The site on this target, a DinB-like domain-containing protein from an unclassified Solibacillus, poses a mixed chemical problem. Aromatic and aliphatic side chains lie beside histidines and charged groups, so a binder must cover greasy surface without stranding polar atoms. Every structure and effect described here is computed by a prediction model, not measured.

The target sequence: MLLEKKSVIAHLEYSIDWVESLIELNENDWRKPVGLDKWSVAEVIGHFKPWDEFILNQRVPYLFQQAGLPKAPDTNILNNESAKISRENTKEFIIKEFVNARKRLVKNLTEVKDEFWEDEFMLGSFEFTLASYFNGLKEHDIKHFQQIAGVVDIEW

The starting design, a 92-residue helical minibinder: LEAEIAAIERRLREGGGAETAEYFARIAERALEDFEASLGSRDRGPALRRMAEVRRLALEALELNVIPDESRPEIEELLKRITLQMAFDGVD

Backbone model:
Amino acid sequence: MLLEKKSVIAHLEYSIDWVESLIELNENDWRKPVGLDKWSVAEVIGHFKPWDEFILNQRVPYLFQQAGLPKAPDTNILNNESAKISRENTKEFIIKEFVNARKRLVKNLTEVKDEFWEDEFMLGSFEFTLASYFNGLKEHDIKHFQQIAGVVDIEW
Amino acid sequence: LEAEIAAIERRLREGGGAETAEYFARIAERALEDFEASLGSRDRGPALRRMAEVRRLALEALELNVIPDESRPEIEELLKRITLQMAFDGVD
């Protein structure tokens, strides 16, 4: 239980360190598409900020509320906006924004008492805990980071 | 894949059964793979629509009680995986 919370926090903290290490990429690699017709490394990293902010501000505070969850943003709109910001800004700016948003998420989750990490909440028709929910985020993160690792010489 | 997803709806209306449950699970796994392969794509609309349709059909199958009891846990687990995966791409 406490171990599951630690595991989630450890992943998020490691992701911050790993993304910070991307500062060493040259511009060609930073802007390299992660696959045919796909986002660049920059666009992948840049899309995390608005989704982390949504989770922090519009998901986590409402998971245990009877009123239900706020609607998620339109995926394509949010993703297209973040991709544009990533193309229009420096590597240093985009990495800083990722780090700042994710640090706020880590701080919030660390401050959630261990007993609430055991509580179940509904997402759709199914029950999850904070740990099972954020293991889903971990899997999503890893798939993106593996895409990046697949096209630049940095291991995940 | 879209035609196969559409065929699920017809199979459910024709009575379901164990073979329909197996077909559904196989198509749902392909849809999950397609969704994962679309990660980082500039337009995820088609993959998101296919996953939403699979989710809708899974809920309908469970509500109509046309899936054998021994097959229900697999369908429910697929639906739970779909629900969680879509949550991080902003659907729902």

Each step alters the running best, initially this design. All changes are to binder residues.

## Step 1: E36D, G40N, D92E

Binder E36 forms a salt bridge with target K143, G40 pairs backbone to backbone with target W39, and D92 grazes target P70 to A72. Are E36D, G40N and D92E good or bad for binding?

Neither, by prediction, so they are dropped. D36 keeps the bridge, N40 adds hydrogen bonds to target H144 and Q147, and E92 pairs with target R59. New polar contacts may only repay the cost of shedding water.

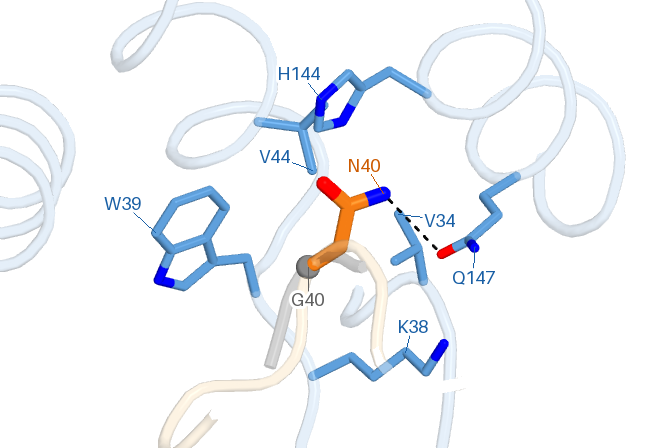
G40N near target W39, H144 and Q147, with the old side chain gray, the new one orange and target residues blue. These views use one predicted model apiece and draw its polar contacts as dashes; some don't hold up in repeat predictions, and the text doesn't count them.

## Step 2: E76N, T83F

Binder E76 skims target F126, and T83 rests on target L123. Could E76N and T83F boost affinity?

No, predicted binding falls. N76 stays peripheral, while F83 trades target L123 for G124 and F126. The ring may be too bulky here, though either change could be responsible.

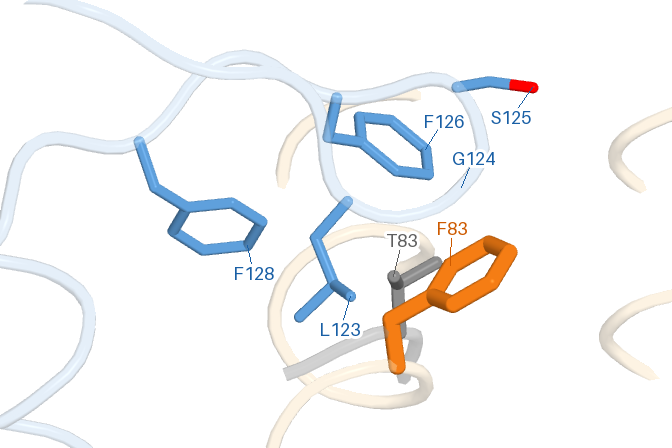
T83F beside target L123, G124 and F126.

## Step 3: G45S, L79A

Binder G45 lies at the edge of target N76, and L79 leans on target F126. Do G45S and L79A favour binding or disfavour it?

The model favours them, and this becomes the running best. S45 hydrogen-bonds to target N76. A79 still meets target F126, now joined by binder L59, so the smaller side chain may let the ring settle between helices. Neither change is tested alone.

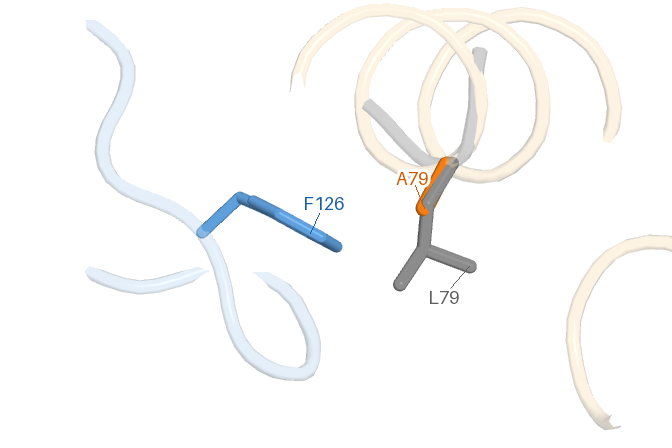
L79A against target F126.

## Step 4: A79I

Binder A79 sits against target F126. Is A79I good or bad for binding?

Bad, the prediction says. I79 touches the same ring, and binder E76 now does too. Isoleucine branches close to the backbone and probably crowds a spot that alanine already fills.

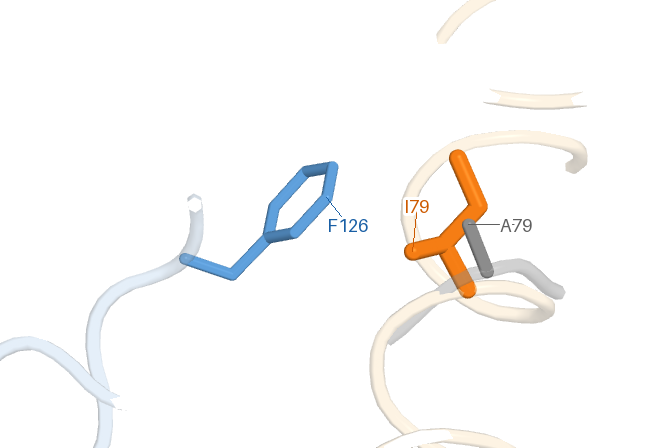
A79I against target F126.

## Step 5: A87L

Binder A87 only brushes target R59 and L123. Could A87L strengthen binding?

No, it is expected to weaken it. L87 reaches target L123, but binder T83 loses that contact, and binder G90 replaces D89 in bonding to target T75. Leucine seems to displace existing contacts while offering nothing to the polar groups nearby.

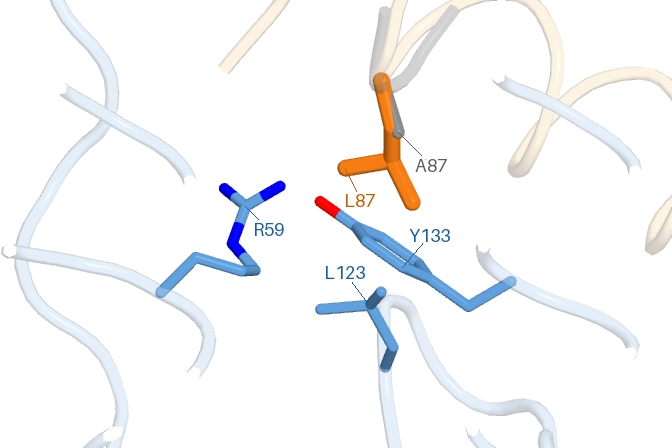
A87L among target R59, L123 and Y133.

## Step 6: L48F, E76D, G90W

Binder L48 contacts target T75, E76 skims target F126, and G90 hovers near target W51 and T75. Do L48F, E76D and G90W favour binding or disfavour it?

They disfavour it in the model. F48 and D76 keep the old partners, and W90 settles against target W51 and T75, bonding to the latter through its backbone. These contacts do not explain the decline.

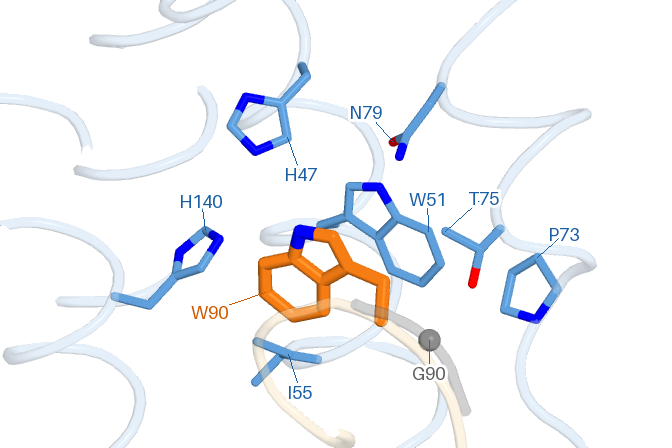
G90W near target W51 and T75.

## Step 7: S41P, D43W

Binder S41 grazes target K38 and W39, and D43 lightly touches target N76. Are S41P and D43W good or bad for binding?

Very bad, by prediction. Neither newcomer makes firm contact. Binder E36 loses its bridge to target K143, and binder L39 loses its hold on target K38 and K143. Proline's rigidity or tryptophan's bulk may distort the loop.

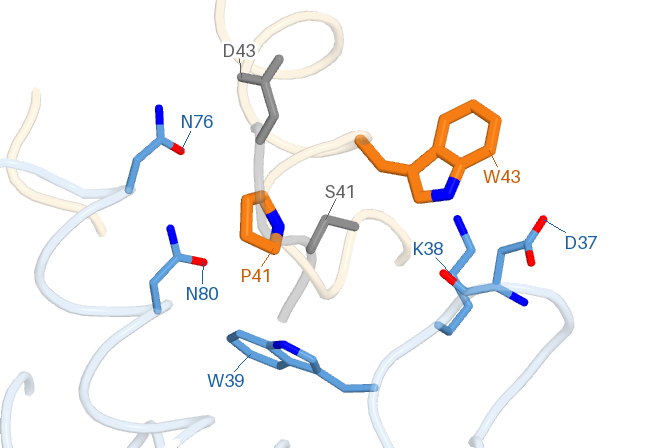
S41P and D43W near target D37, K38 and W39, with the old binder laid onto the new pose.

## Step 8: G40K, L48Q, T83V

Binder G40 bonds to the target W39 backbone, L48 contacts target T75, and T83 meets target L123 and F128. Could G40K, L48Q and T83V boost affinity?

No, modelled binding drops sharply. K40 reaches target H144 and Q147, V83 adds target G124 and F126, and Q48 largely leaves target T75. Binder L39 loses its backbone bonds to target K38 and Q147, which may outweigh the gains.

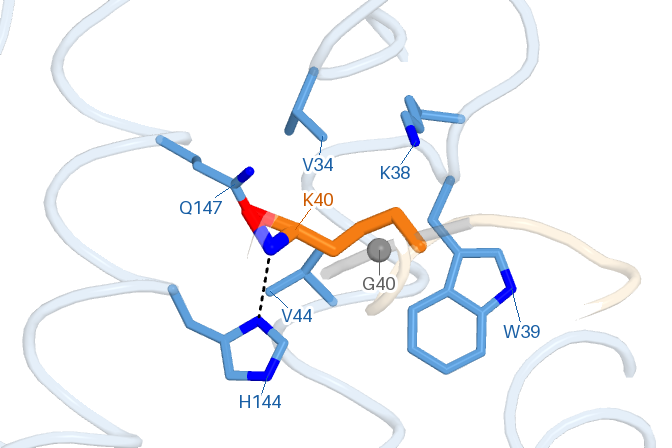
G40K among target K38, W39, H144 and Q147.

## Step 9: R42K, D43R

Binder R42 pairs with target E43 but lies near the like-charged target R87, while binder D43 grazes target N76. Do R42K and D43R favour binding or disfavour it?

They are predicted to disfavour it. K42 loses the salt bridge, and R43 finds no lasting partner. The loop's extra positive charge may also sit poorly near target K38 and R87.

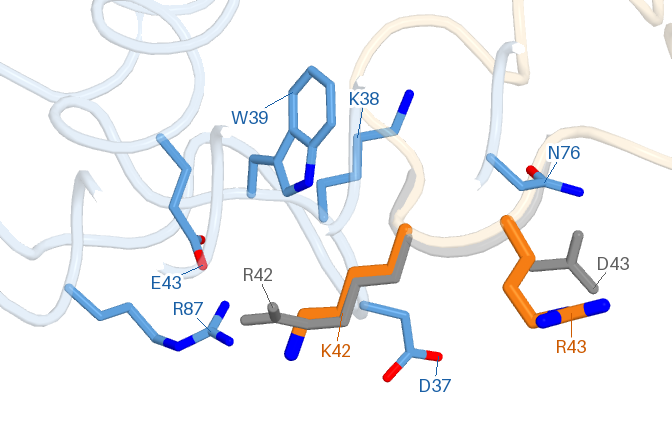
R42K and D43R near target K38, E43, N76 and R87.

## Step 10: A79I, T83A

Binder A79 touches target F126, and T83 meets target L123 and F128. Are A79I and T83A good or bad for binding?

Very bad, as computed. Both new residues contact only target F126. Binder K80 lets go of target E127 and F128, and binder L84 of target Y133. A79I alone costs less, suggesting that threonine helps seat this helix.

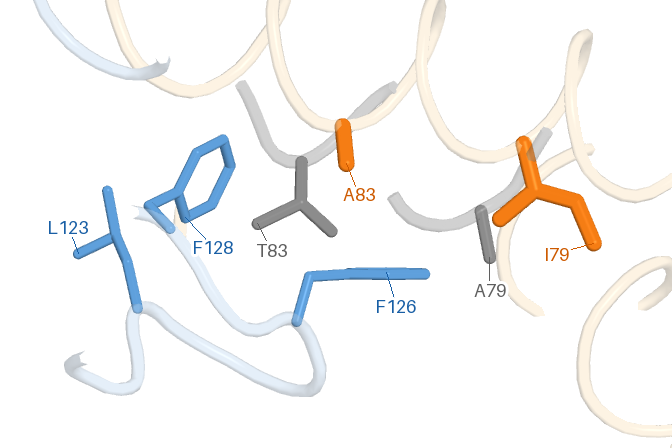
T83A and A79I beside target L123, F126 and F128.

## Step 11: Q85L

Binder Q85 hydrogen-bonds to target E139. Could Q85L strengthen binding?

Yes, predicted binding improves, and the change joins the running best. L85 has no consistent target contact, so the interface offers no clear explanation. Leucine may simply stabilise the binder's helix.

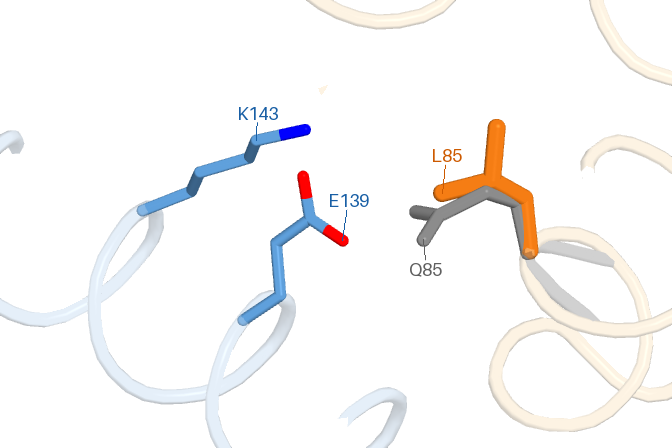
Q85L near target E139 and K143.

## Step 12: S41N, R42F, E76L

Binder S41 grazes target K38 and W39, R42 pairs with target E43, and E76 skims target F126. Do S41N, R42F and E76L favour binding or disfavour it?

Neither, the model suggests, so they are set aside. N41 hydrogen-bonds to target K38, F42 lies along target D37 to W39, and L76 meets target F126. These gains may just offset the lost salt bridge.

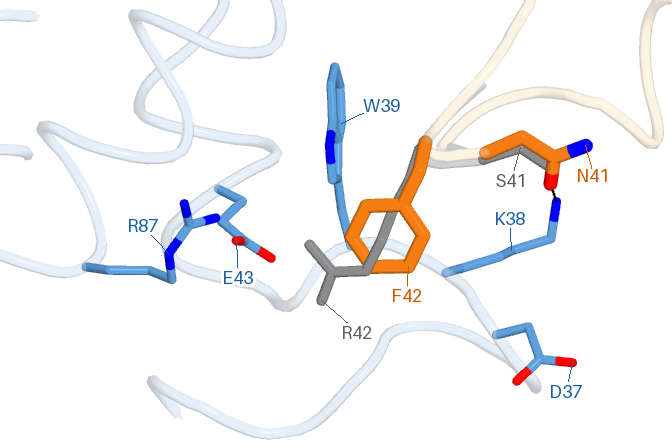
R42F and S41N beside target D37, K38 and W39.

## Step 13: E36F, R42M, A87Y

Binder E36 lies against target K143, R42 pairs with target E43, and A87 brushes target R59, L123 and Y133. Are E36F, R42M and A87Y good or bad for binding?

Bad, by prediction. F36 contacts target E139 and K143, M42 holds nothing firmly, and Y87 reaches target R59, L69 and L123. Binder T83 loses target F128 and binder F88 loses target H140, hinting that tyrosine shifts the helix, though two charges also disappear.

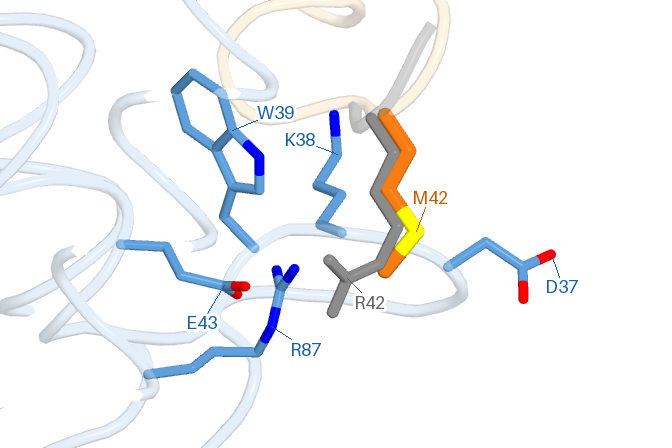
R42M near target D37, K38, W39 and E43.

## Step 14: E36Y, G40F

Binder E36 lies against target K143, and G40 bonds to the target W39 backbone. Could E36Y and G40F boost affinity?

No, computed binding declines. Y36 still touches target K143, and F40 spreads across target V34, K38, V44, H144 and Q147. However, binder A37 and L39 lose their backbone bonds to target K38. As with lysine, a large residue at position 40 may pry the loop away.

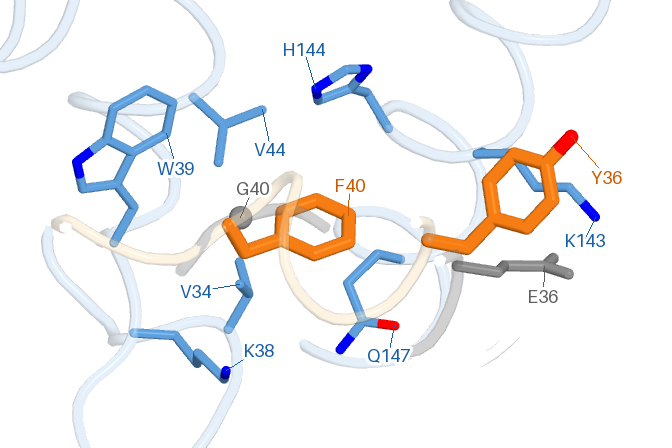
G40F and E36Y near target K38, W39, K143 and H144.

## Step 15: E36K, A79F, A87M

Binder E36 contacts target K143, A79 touches target F126, and A87 brushes target R59, L123 and Y133. Do E36K, A79F and A87M favour binding or disfavour it?

They strongly disfavour it in the model. K36 puts a like charge beside target K143, F79 takes target F126 while binder L59 loses it, and M87 reaches target L123. Repulsion and crowding could both contribute.

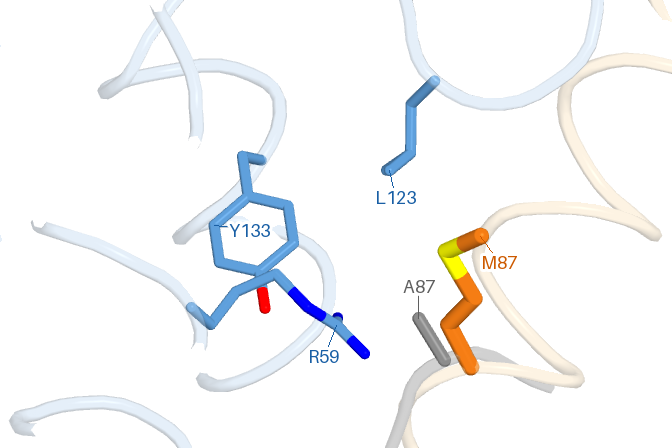
A87M among target R59, L123 and Y133.

## Step 16: R44I, A87H, D89N

Binder R44 grazes target N76, A87 brushes target R59, L123 and Y133, and D89 bonds through its backbone to target T75. Are R44I, A87H and D89N good or bad for binding?

Good, by prediction, and all three enter the running best. I44 takes over target T75 from binder L48. H87 fits against target R59, L123 and Y133, hydrogen-bonding to the tyrosine. N89 keeps its backbone bond and adds a hydrogen bond to target H140, which binder F35 and L85 now touch. Histidine's compact polar ring may suit this mixed pocket, but the credit cannot be divided.

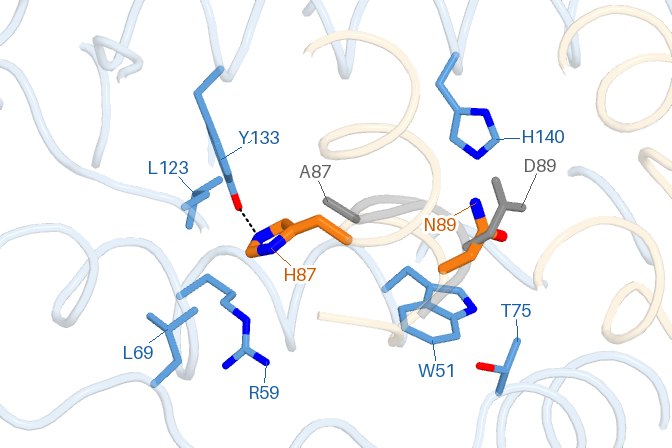
A87H and D89N among target R59, T75, Y133 and H140.

## Step 17: F35M, G40V, F88K

Binder F35 contacts target H140, G40 bonds to the target W39 backbone, and F88 nestles among target I55, Y133, G136 and L137. Could F35M, G40V and F88K strengthen binding?

No, predicted binding collapses, and the model cannot place the binder reliably. Putting a charge into a largely hydrophobic pocket is a plausible cause, though the other changes may contribute.

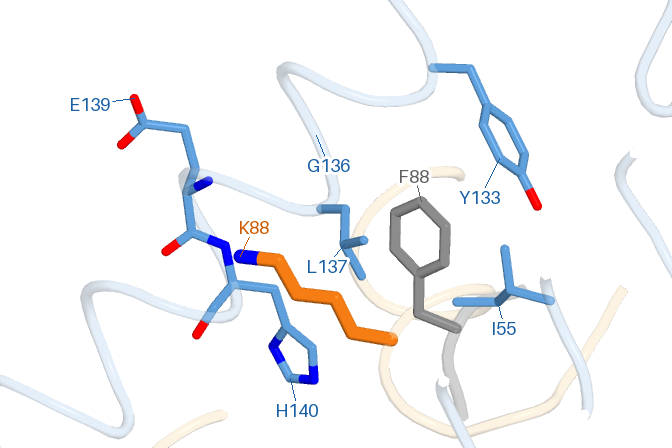
F88K near target I55, Y133 and L137, with the variant laid onto the earlier design's pose.

## What the target wants

The best design comes from step 16 and carries R44I, G45S, L79A, Q85L, A87H and D89N. Its modelled interface is confident, and its predicted binding is far better than the start's.

Its sequence: LEAEIAAIERRLREGGGAETAEYFARIAERALEDFEASLGSRDISPALRRMAEVRRLALEALELNVIPDESRPEIEELAKRITLLMHFNGVD

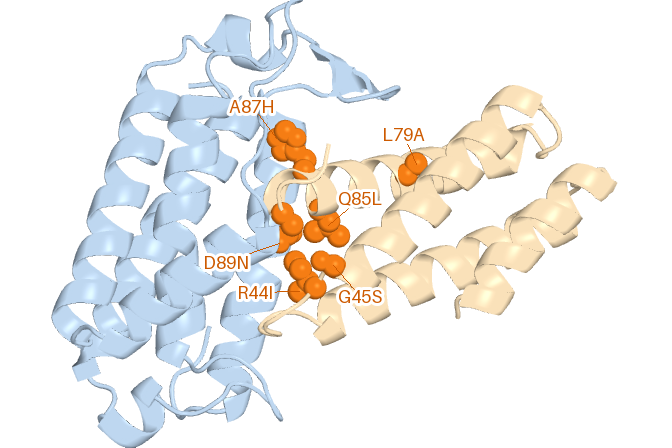
The whole final complex, with the target pale blue, the binder pale orange and side chains that differ from the start as orange spheres.

The predictions favour two anchors. On the binder's last helix, hydrophobic L84 and F88 cover the patch around target Y133, while K80 and T83 hold target F128. Position 79 does best small, facing target F126. Polar H87 and N89 supply hydrogen bonds to target Y133 and H140, and leucine beats glutamine at 85.

The other anchor runs from binder positions 35 to 45. It favours an acid at 36 facing target K143, L39 against target H140 to H144, and glycine or perhaps asparagine at 40, preserving backbone bonds to target K38, W39 and Q147. Nonpolar I44 and hydrogen-bonding S45 meet target T75 and N76.

The predictions argue against enlarging binder position 79 or putting leucine at 87. On evidence from combined changes, they also discourage replacing T83, bulk at 40, proline at 41, and positive charge at 36, 43 or 88. Extra contacts tend not to pay when they loosen an existing anchor.